# A minibinder for a bacterial carrier domain-containing protein

The target is a carrier domain-containing protein from bacteria.

Target sequence: MTLEQKIALLAETIETDSKNLILARSLDSLDEWDSLALISLIGMFSKSFGRNIPVETLKEFKTVQDIVNEMHE

Starting binder sequence: SKSIISILVDAYRKFKKQGLTRKELRKALRKALKDIDLTEKQITAIQAFLAVIDEYGSSASEKDFKKGFVKLLKDNGLDDFAEEVEELLQ

Folding the sequences together gives this model.
């Protein structure tokens, strides 16, 4: 999966524009980064990558890069 | 404070009554959940709710939604939450 495809999937998952998801972007600066985003990410990682990432791990993420780094099988 | 199931049922009723899109429902939930530090059980309940919303949409009957939501909650070991759903959506 290319970086562009990962960004598109993430944008769809948390319901934001892809343009908001540059790798260095602080997640805390995204209005869409909240408990519902975490819930949607858990579903996305399981469905698209077969990975069960604990919510406590997702809460530790600080940038878009941190999410993208985990978007693999 | 309001229970997580009460929040979800309120969001479902808005979804049905106002004919909300999936995006509009998500926005309403984000607002209702803004200051809540969710437990693992509550996260599972919200995921079940959204899965049933995705399966049935706004056009399905409340009875069918309730049945699907209760079943999925019980399948995930959340019988207390399932009982709350049955009480609130009678």
């Amino acid at each position: 999966m290319t970086l562009e495809q990962k960004i598109a999937l993430l944008a769809e998952t948390i319901e934001t524009d892809s343009k908001n998801l540059i790798l260095a972007r602080s997640l805390d600066s995204l209005d869409e980064w909240d408990s519902l985003a975490l819930i949607s990410l858990i579903g996305m990682f399981s469905k698209s990558f077969g990975r069960n990432i604990p919510v406590e791990t997702l809460k530790e993420f600080k940038t878009v890069q941190d999410i993208v780094n985990e978007m693999h099988e | 404070s309001k229970s997580i199931i009460s929040i979800l049922v309120d969001a479902y009723r808005k979804f049905k009554k106002q004919g909300l899109t999936r995006k509009e429902l998500r926005k309403a939930l984000r607002k209702a959940l803004k200051d809540i530090d969710l437990t693992e059980k509550q996260i599972t309940a919200i995921q079940a709710f959204l899965a049933v919303i995705d399966e049935y949409g706004s056009s399905a009957s409340e009875k069918d939604f309730k049945k699907g939501f209760v079943k999925l909650l019980k399948d995930n070991g959340l019988d207390d939450f399932a009982e709350e759903v049955e009480e609130l959506l009678q």

All structures and binding changes described here are a computer model's predictions, not experimental observations.

## The binder's second and third helices

Q: The starting design is the first template, the design to beat. How does R22D/L50V compare?

A: It is inferior by the score, and the model cannot place it reliably. In the template, binder Arg22 forms a salt bridge with target Glu15, while binder Leu50 only grazes target Leu36. Aspartate would put like charges together, a plausible cost, but the two substitutions cannot be separated.

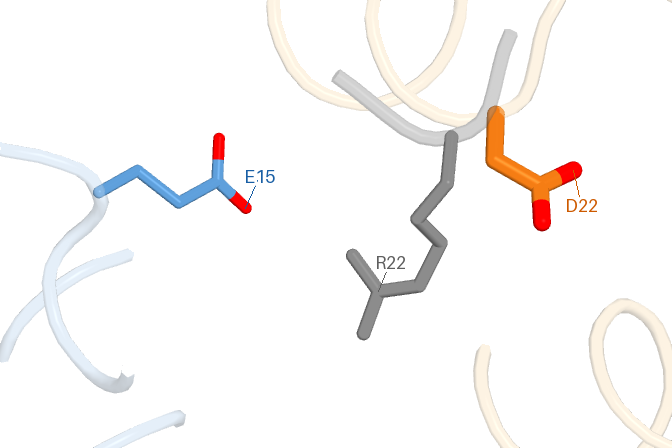
R22D beside target Glu15, with the old side chain gray, the new one orange and the target blue. Here and below, any dashes link polar atoms that lie close in one sampled model; some don't hold up in repeat predictions, and the text doesn't count them.

Q: What does Q47A do in helix 3?

A: It is computed to be unfavorable, leaving the binding arrangement uncertain. Binder Gln47 lies against target Ile39 and hydrogen-bonds to its backbone. Alanine's methyl group cannot make that bond, which this template may depend on.

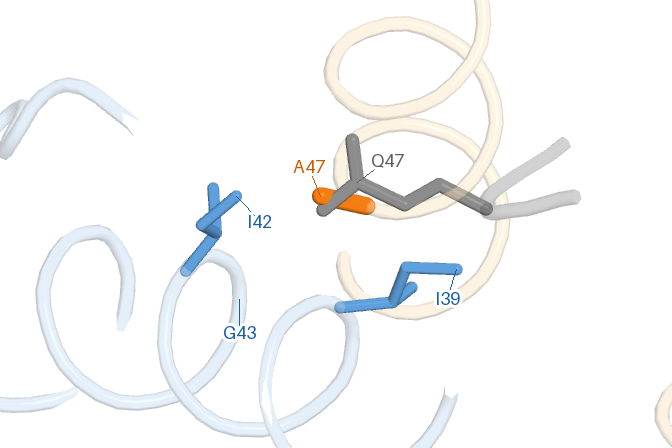
Q47A with target Ile39, Ile42 and Gly43.

Q: How does R26V/D37N fare?

A: This pair is inferior by the score and yields no dependable complex. Binder Arg26, in helix 2, rests on target Ile14, Glu15 and Leu36 and hydrogen-bonds to target Ser40. Binder Asp37, in a loop, forms a salt bridge with target Lys59. Valine lacks arginine's reach and polar tip, and asparagine lacks aspartate's charge, so either could be responsible.

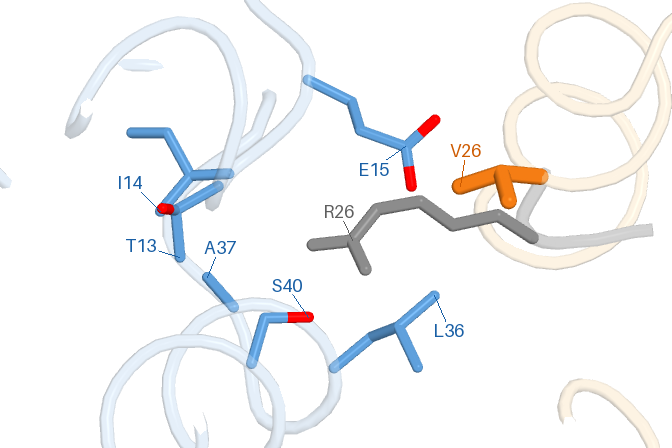
R26V with target Thr13, Ile14, Glu15, Leu36, Ala37 and Ser40.

Q: What follows from I43Y in helix 3?

A: The trial is about level by the score, so the template stays. Binder Ile43 contacts target Ile39 and Val55, and tyrosine keeps both while reaching target Leu38. This hydrophobic patch accommodates the ring, though without a clear predicted benefit.

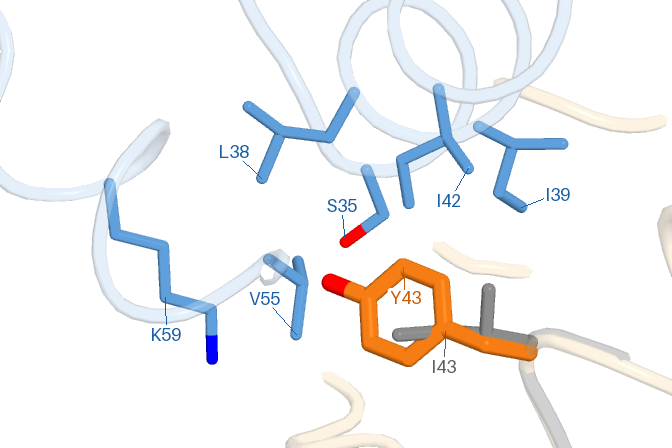
I43Y with target Ser35, Leu38, Ile39, Ile42, Val55 and Lys59.

Q: What happens with K23M/D37L/E40L/I46E?

A: The set is computed to be unfavorable, and its placement is unreliable. It removes binder Lys23, which brushes target Glu15, and binder Asp37, the partner of target Lys59. It also turns binder Ile46, which rests on target Ile39, into a charged residue ill suited to a nonpolar neighbor. Removing binder Glu40 from beside target Glu56 should ease repulsion, but any such benefit is hidden in the combination.

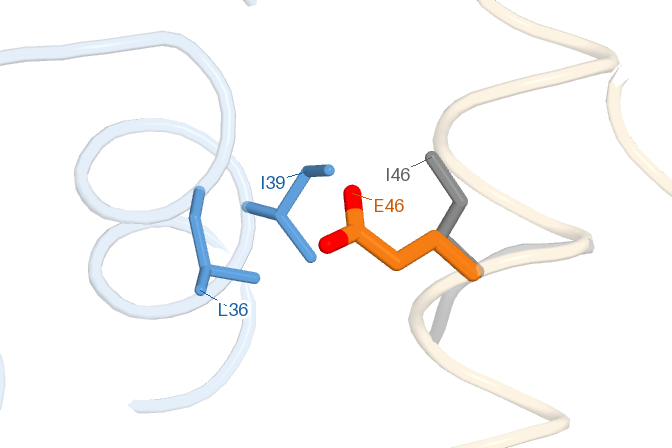
I46E near target Leu36 and Ile39, with the variant overlaid on the earlier design's pose.

Q: Where does R30L/I43W/Q47Y/L50F stand?

A: It is inferior by the score, with no trustworthy docking. Leucine cannot reproduce the salt bridge from binder Arg30, in helix 2, to target Asp34. The other substitutions put aromatic rings along helix 3, facing target Leu36, Ile39 and Val55, and remove the amide of binder Gln47. Crowding and lost polar bonds are both possible causes.

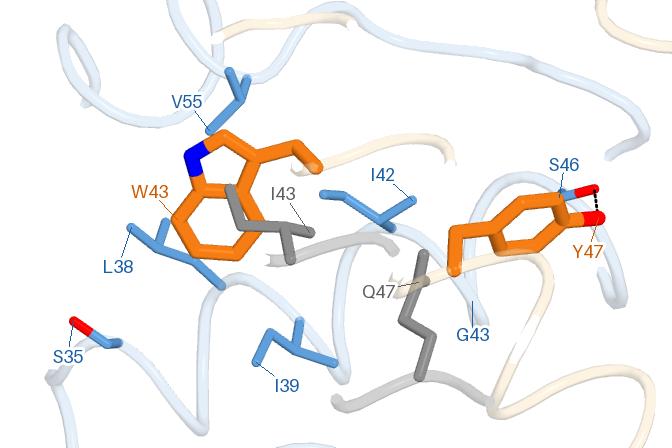
I43W and Q47Y with target Ser35, Leu38, Ile39, Ile42, Gly43, Ser46 and Val55.

## The binder's N-terminal region

Q: Does S3T make a difference?

A: It is computed to be roughly neutral and is not kept. Neither serine nor threonine at this binder loop position touches the target consistently, and both are small and polar.

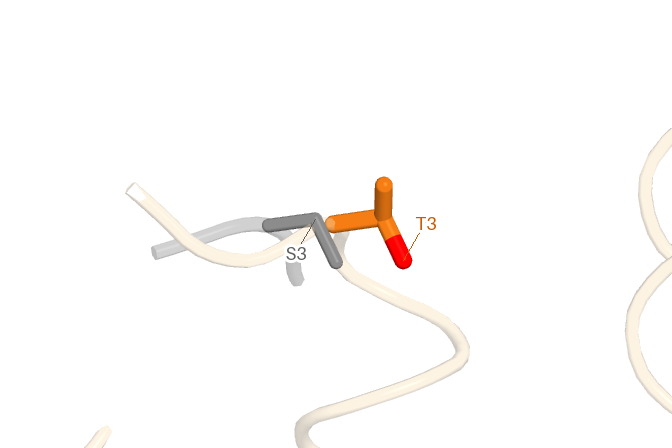
S3T, with no target residue close enough to draw.

Q: And A11V, in helix 1?

A: The score is essentially unchanged, as is the template. Binder position 11 has no steady target contact before or after, so valine's extra bulk adds nothing to the interface.

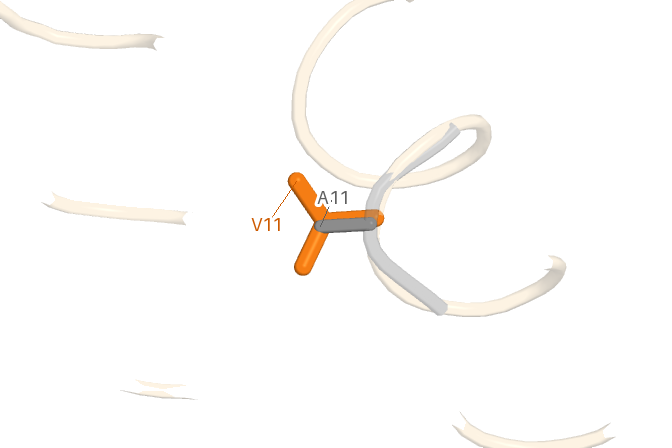
A11V, with no target residue in drawing range.

## The contact face and its surroundings

Q: What comes of R26H/Q47E?

A: The pair is computed to be unfavorable, and the model finds no convincing fit. Histidine is shorter than binder Arg26 and usually uncharged, so it probably cannot span target Ile14, Glu15, Leu36 and Ser40 in the same way. Glutamate keeps the shape of binder Gln47 but brings a charge beside target Ile39 and loses the amide hydrogen-bond donor. Neither effect is isolated.

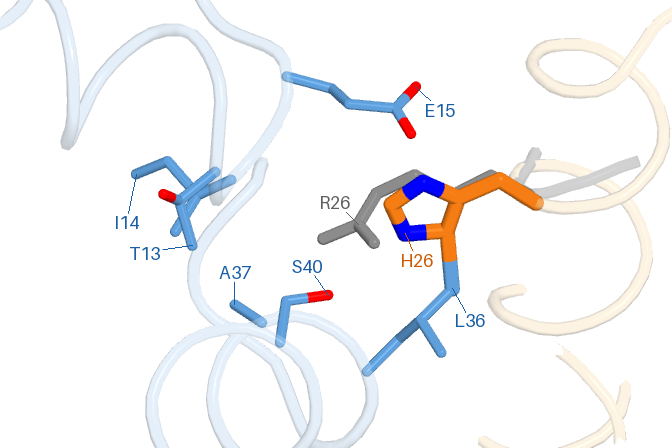
R26H with target Thr13, Ile14, Glu15, Leu36, Ala37 and Ser40.

Q: How does L38P, in the loop before helix 3, turn out?

A: It roughly ties by the score and is set aside. Binder Leu38 leans on target Ser35, whereas proline only skims target Ile39. Meanwhile, binder Ile43 picks up target Ile42, so these small changes may offset one another.

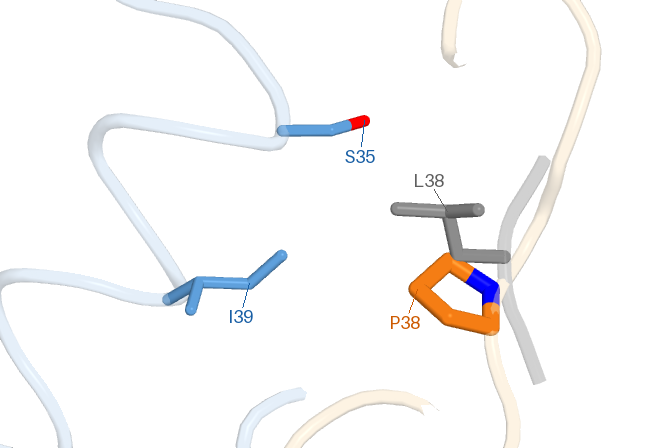
L38P with target Ser35 and Ile39.

Q: What is the result of Q18E/E40S/Q47A/L88A?

A: It is superior by the score and becomes the template. Binder Glu40 sits close to the like charge of target Glu56, whereas serine hydrogen-bonds to that glutamate and contacts target Val55. Trading repulsion for a bond is an attractive explanation, though this trial does not isolate it. Binder positions 18 and 88 make no steady target contact, and binder Ala47 just brushes target Ile39. Q47A is unfavorable alone in the starting design, so a substitution that loses by itself can still belong to a better combination.

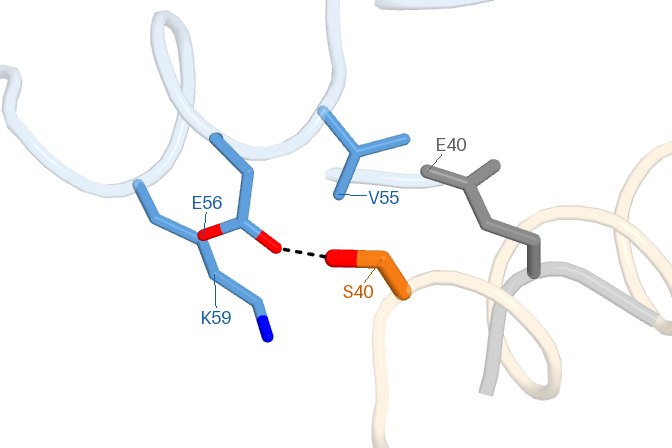
E40S with target Val55, Glu56 and Lys59.

Q: What does K67D, in helix 4, do to this template?

A: It is computed to be about neutral and is not adopted. The charge reverses, but neither side chain at binder position 67 has a steady partner on the target.

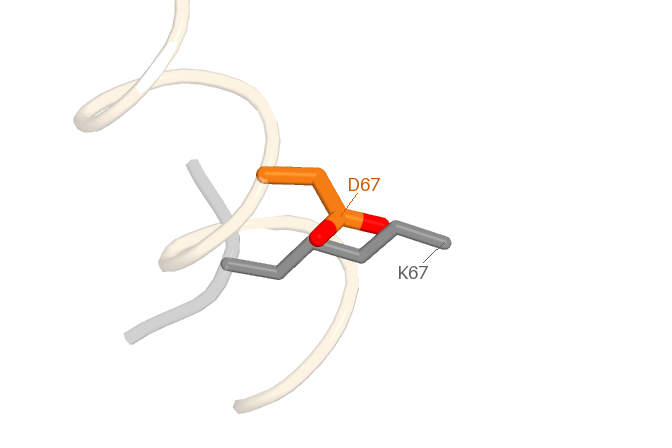
K67D, with no target residue near enough to show.

## Helix 3 and the surrounding scaffold

Q: How does A47F compare?

A: It is inferior by the score, and its position on the target is uncertain. Binder Ala47 makes only glancing contact with target Ile39, yet that need not mean there is room for a ring. Crowding is a reasonable inference, consistent with the earlier combination containing tyrosine here.

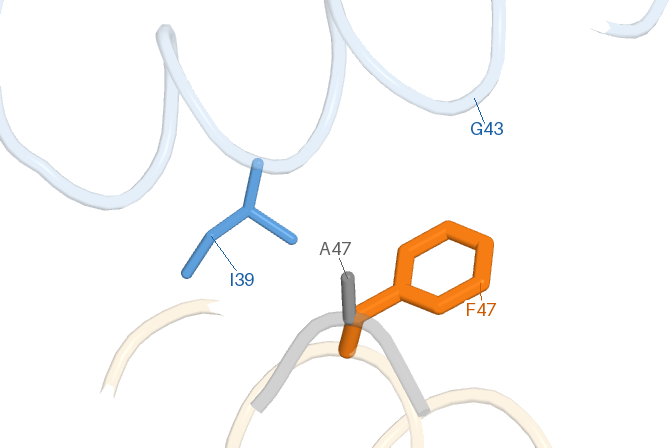
A47F with target Ile39 and Gly43.

Q: What about I5A, in helix 1?

A: It is computed to be favorable and joins the template. Neither isoleucine nor alanine at binder position 5 steadily touches the target, so the contacts do not explain the gain.

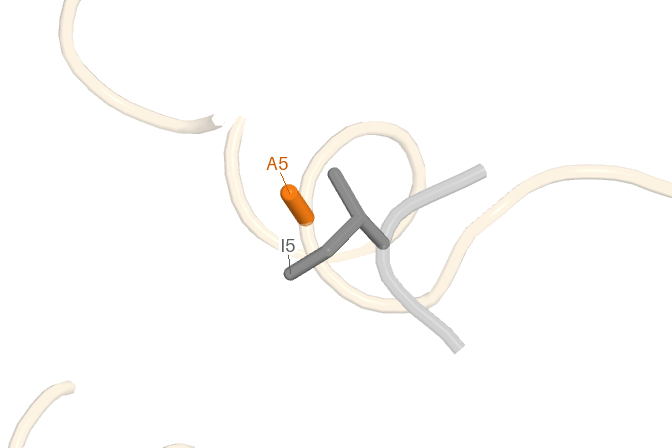
I5A, with no target residue close enough to appear.

Q: What does I43Y/N76K do?

A: It is far superior by the score, and both substitutions are carried forward. In this template, binder Ile43 contacts target Leu38, Ile39 and Val55. Tyrosine keeps these, extends to target Ser35, Ile42 and Lys59, and hydrogen-bonds to Ser35. A ring tipped with a hydroxyl suits a hydrophobic patch with a polar rim. Elsewhere, binder Arg30 gains packing against target Asp34, while binder Ser40 loses its contact with target Val55.

Binder position 76, in helix 4, has no steady target contact, making tyrosine the likelier contributor. However, I43Y alone is neutral in the starting design, so the gain may depend on the intervening substitutions or on N76K.

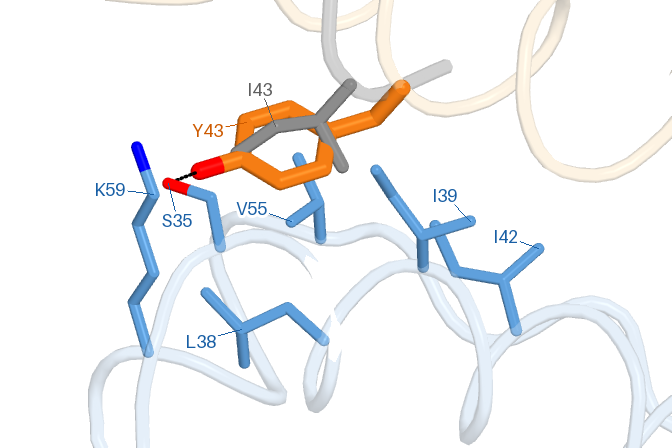
I43Y with target Ser35, Leu38, Ile39, Ile42, Val55 and Lys59.

Q: How does I46A perform?

A: It is computed to be favorable and enters the template. Like isoleucine, alanine at binder position 46 rests on target Ile39. It stays nonpolar and favors a helix, and its smaller size may let the surfaces settle together, although the unchanged contact does not establish this.

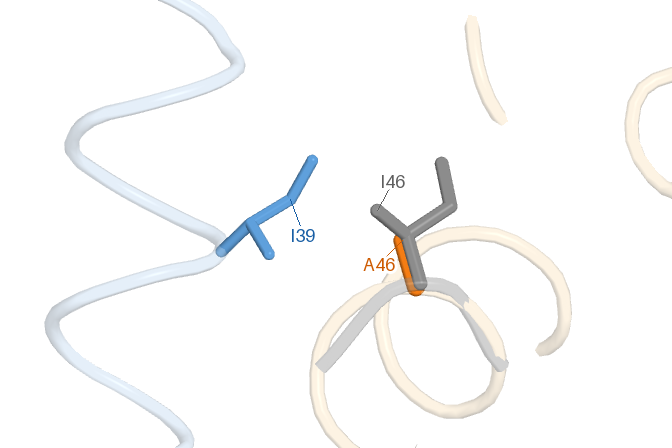
I46A beside target Ile39.

## The interface as a whole

The best design carries I5A/Q18E/E40S/I43Y/I46A/Q47A/N76K/L88A. It is far superior to the starting design by the score, and its interface is predicted with confidence.

Final binder sequence: SKSIASILVDAYRKFKKEGLTRKELRKALRKALKDIDLTSKQYTAAAAFLAVIDEYGSSASEKDFKKGFVKLLKDKGLDDFAEEVEEALQ

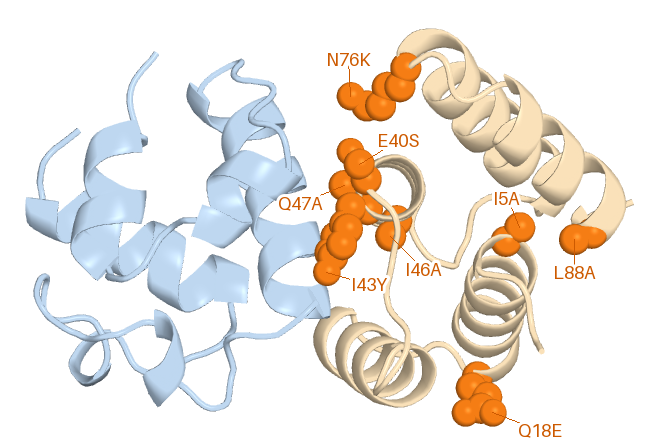
The final complex, with the target pale blue, the binder pale orange and side chains that differ from the start as orange spheres.

The predictions favor long, positive side chains on helix 2. In the final model, binder Arg26 forms a salt bridge with target Glu15, hydrogen-bonds to target Ser40 and the backbone of target Thr13, and lies against target Leu36. Binder Arg30 pairs with target Asp34 and also touches Leu36. Every variant replacing either arginine is computed to be unfavorable, although each carries other substitutions too.

On helix 3, the predictions favor tyrosine at binder position 43, covering target Leu38, Ile39, Ile42 and Val55 while bonding to target Ser35. Small residues suit the positions nearby, with binder Ala46 against target Ile39 and binder Ala47 against target Ile42, provided the accompanying substitutions are present. A small, neutral, polar residue appears suitable at binder position 40.

The predictions argue against a bulky ring at binder position 47 and, more tentatively, against negative charge facing target Glu15, Glu56 or the hydrophobic surface around Ile39.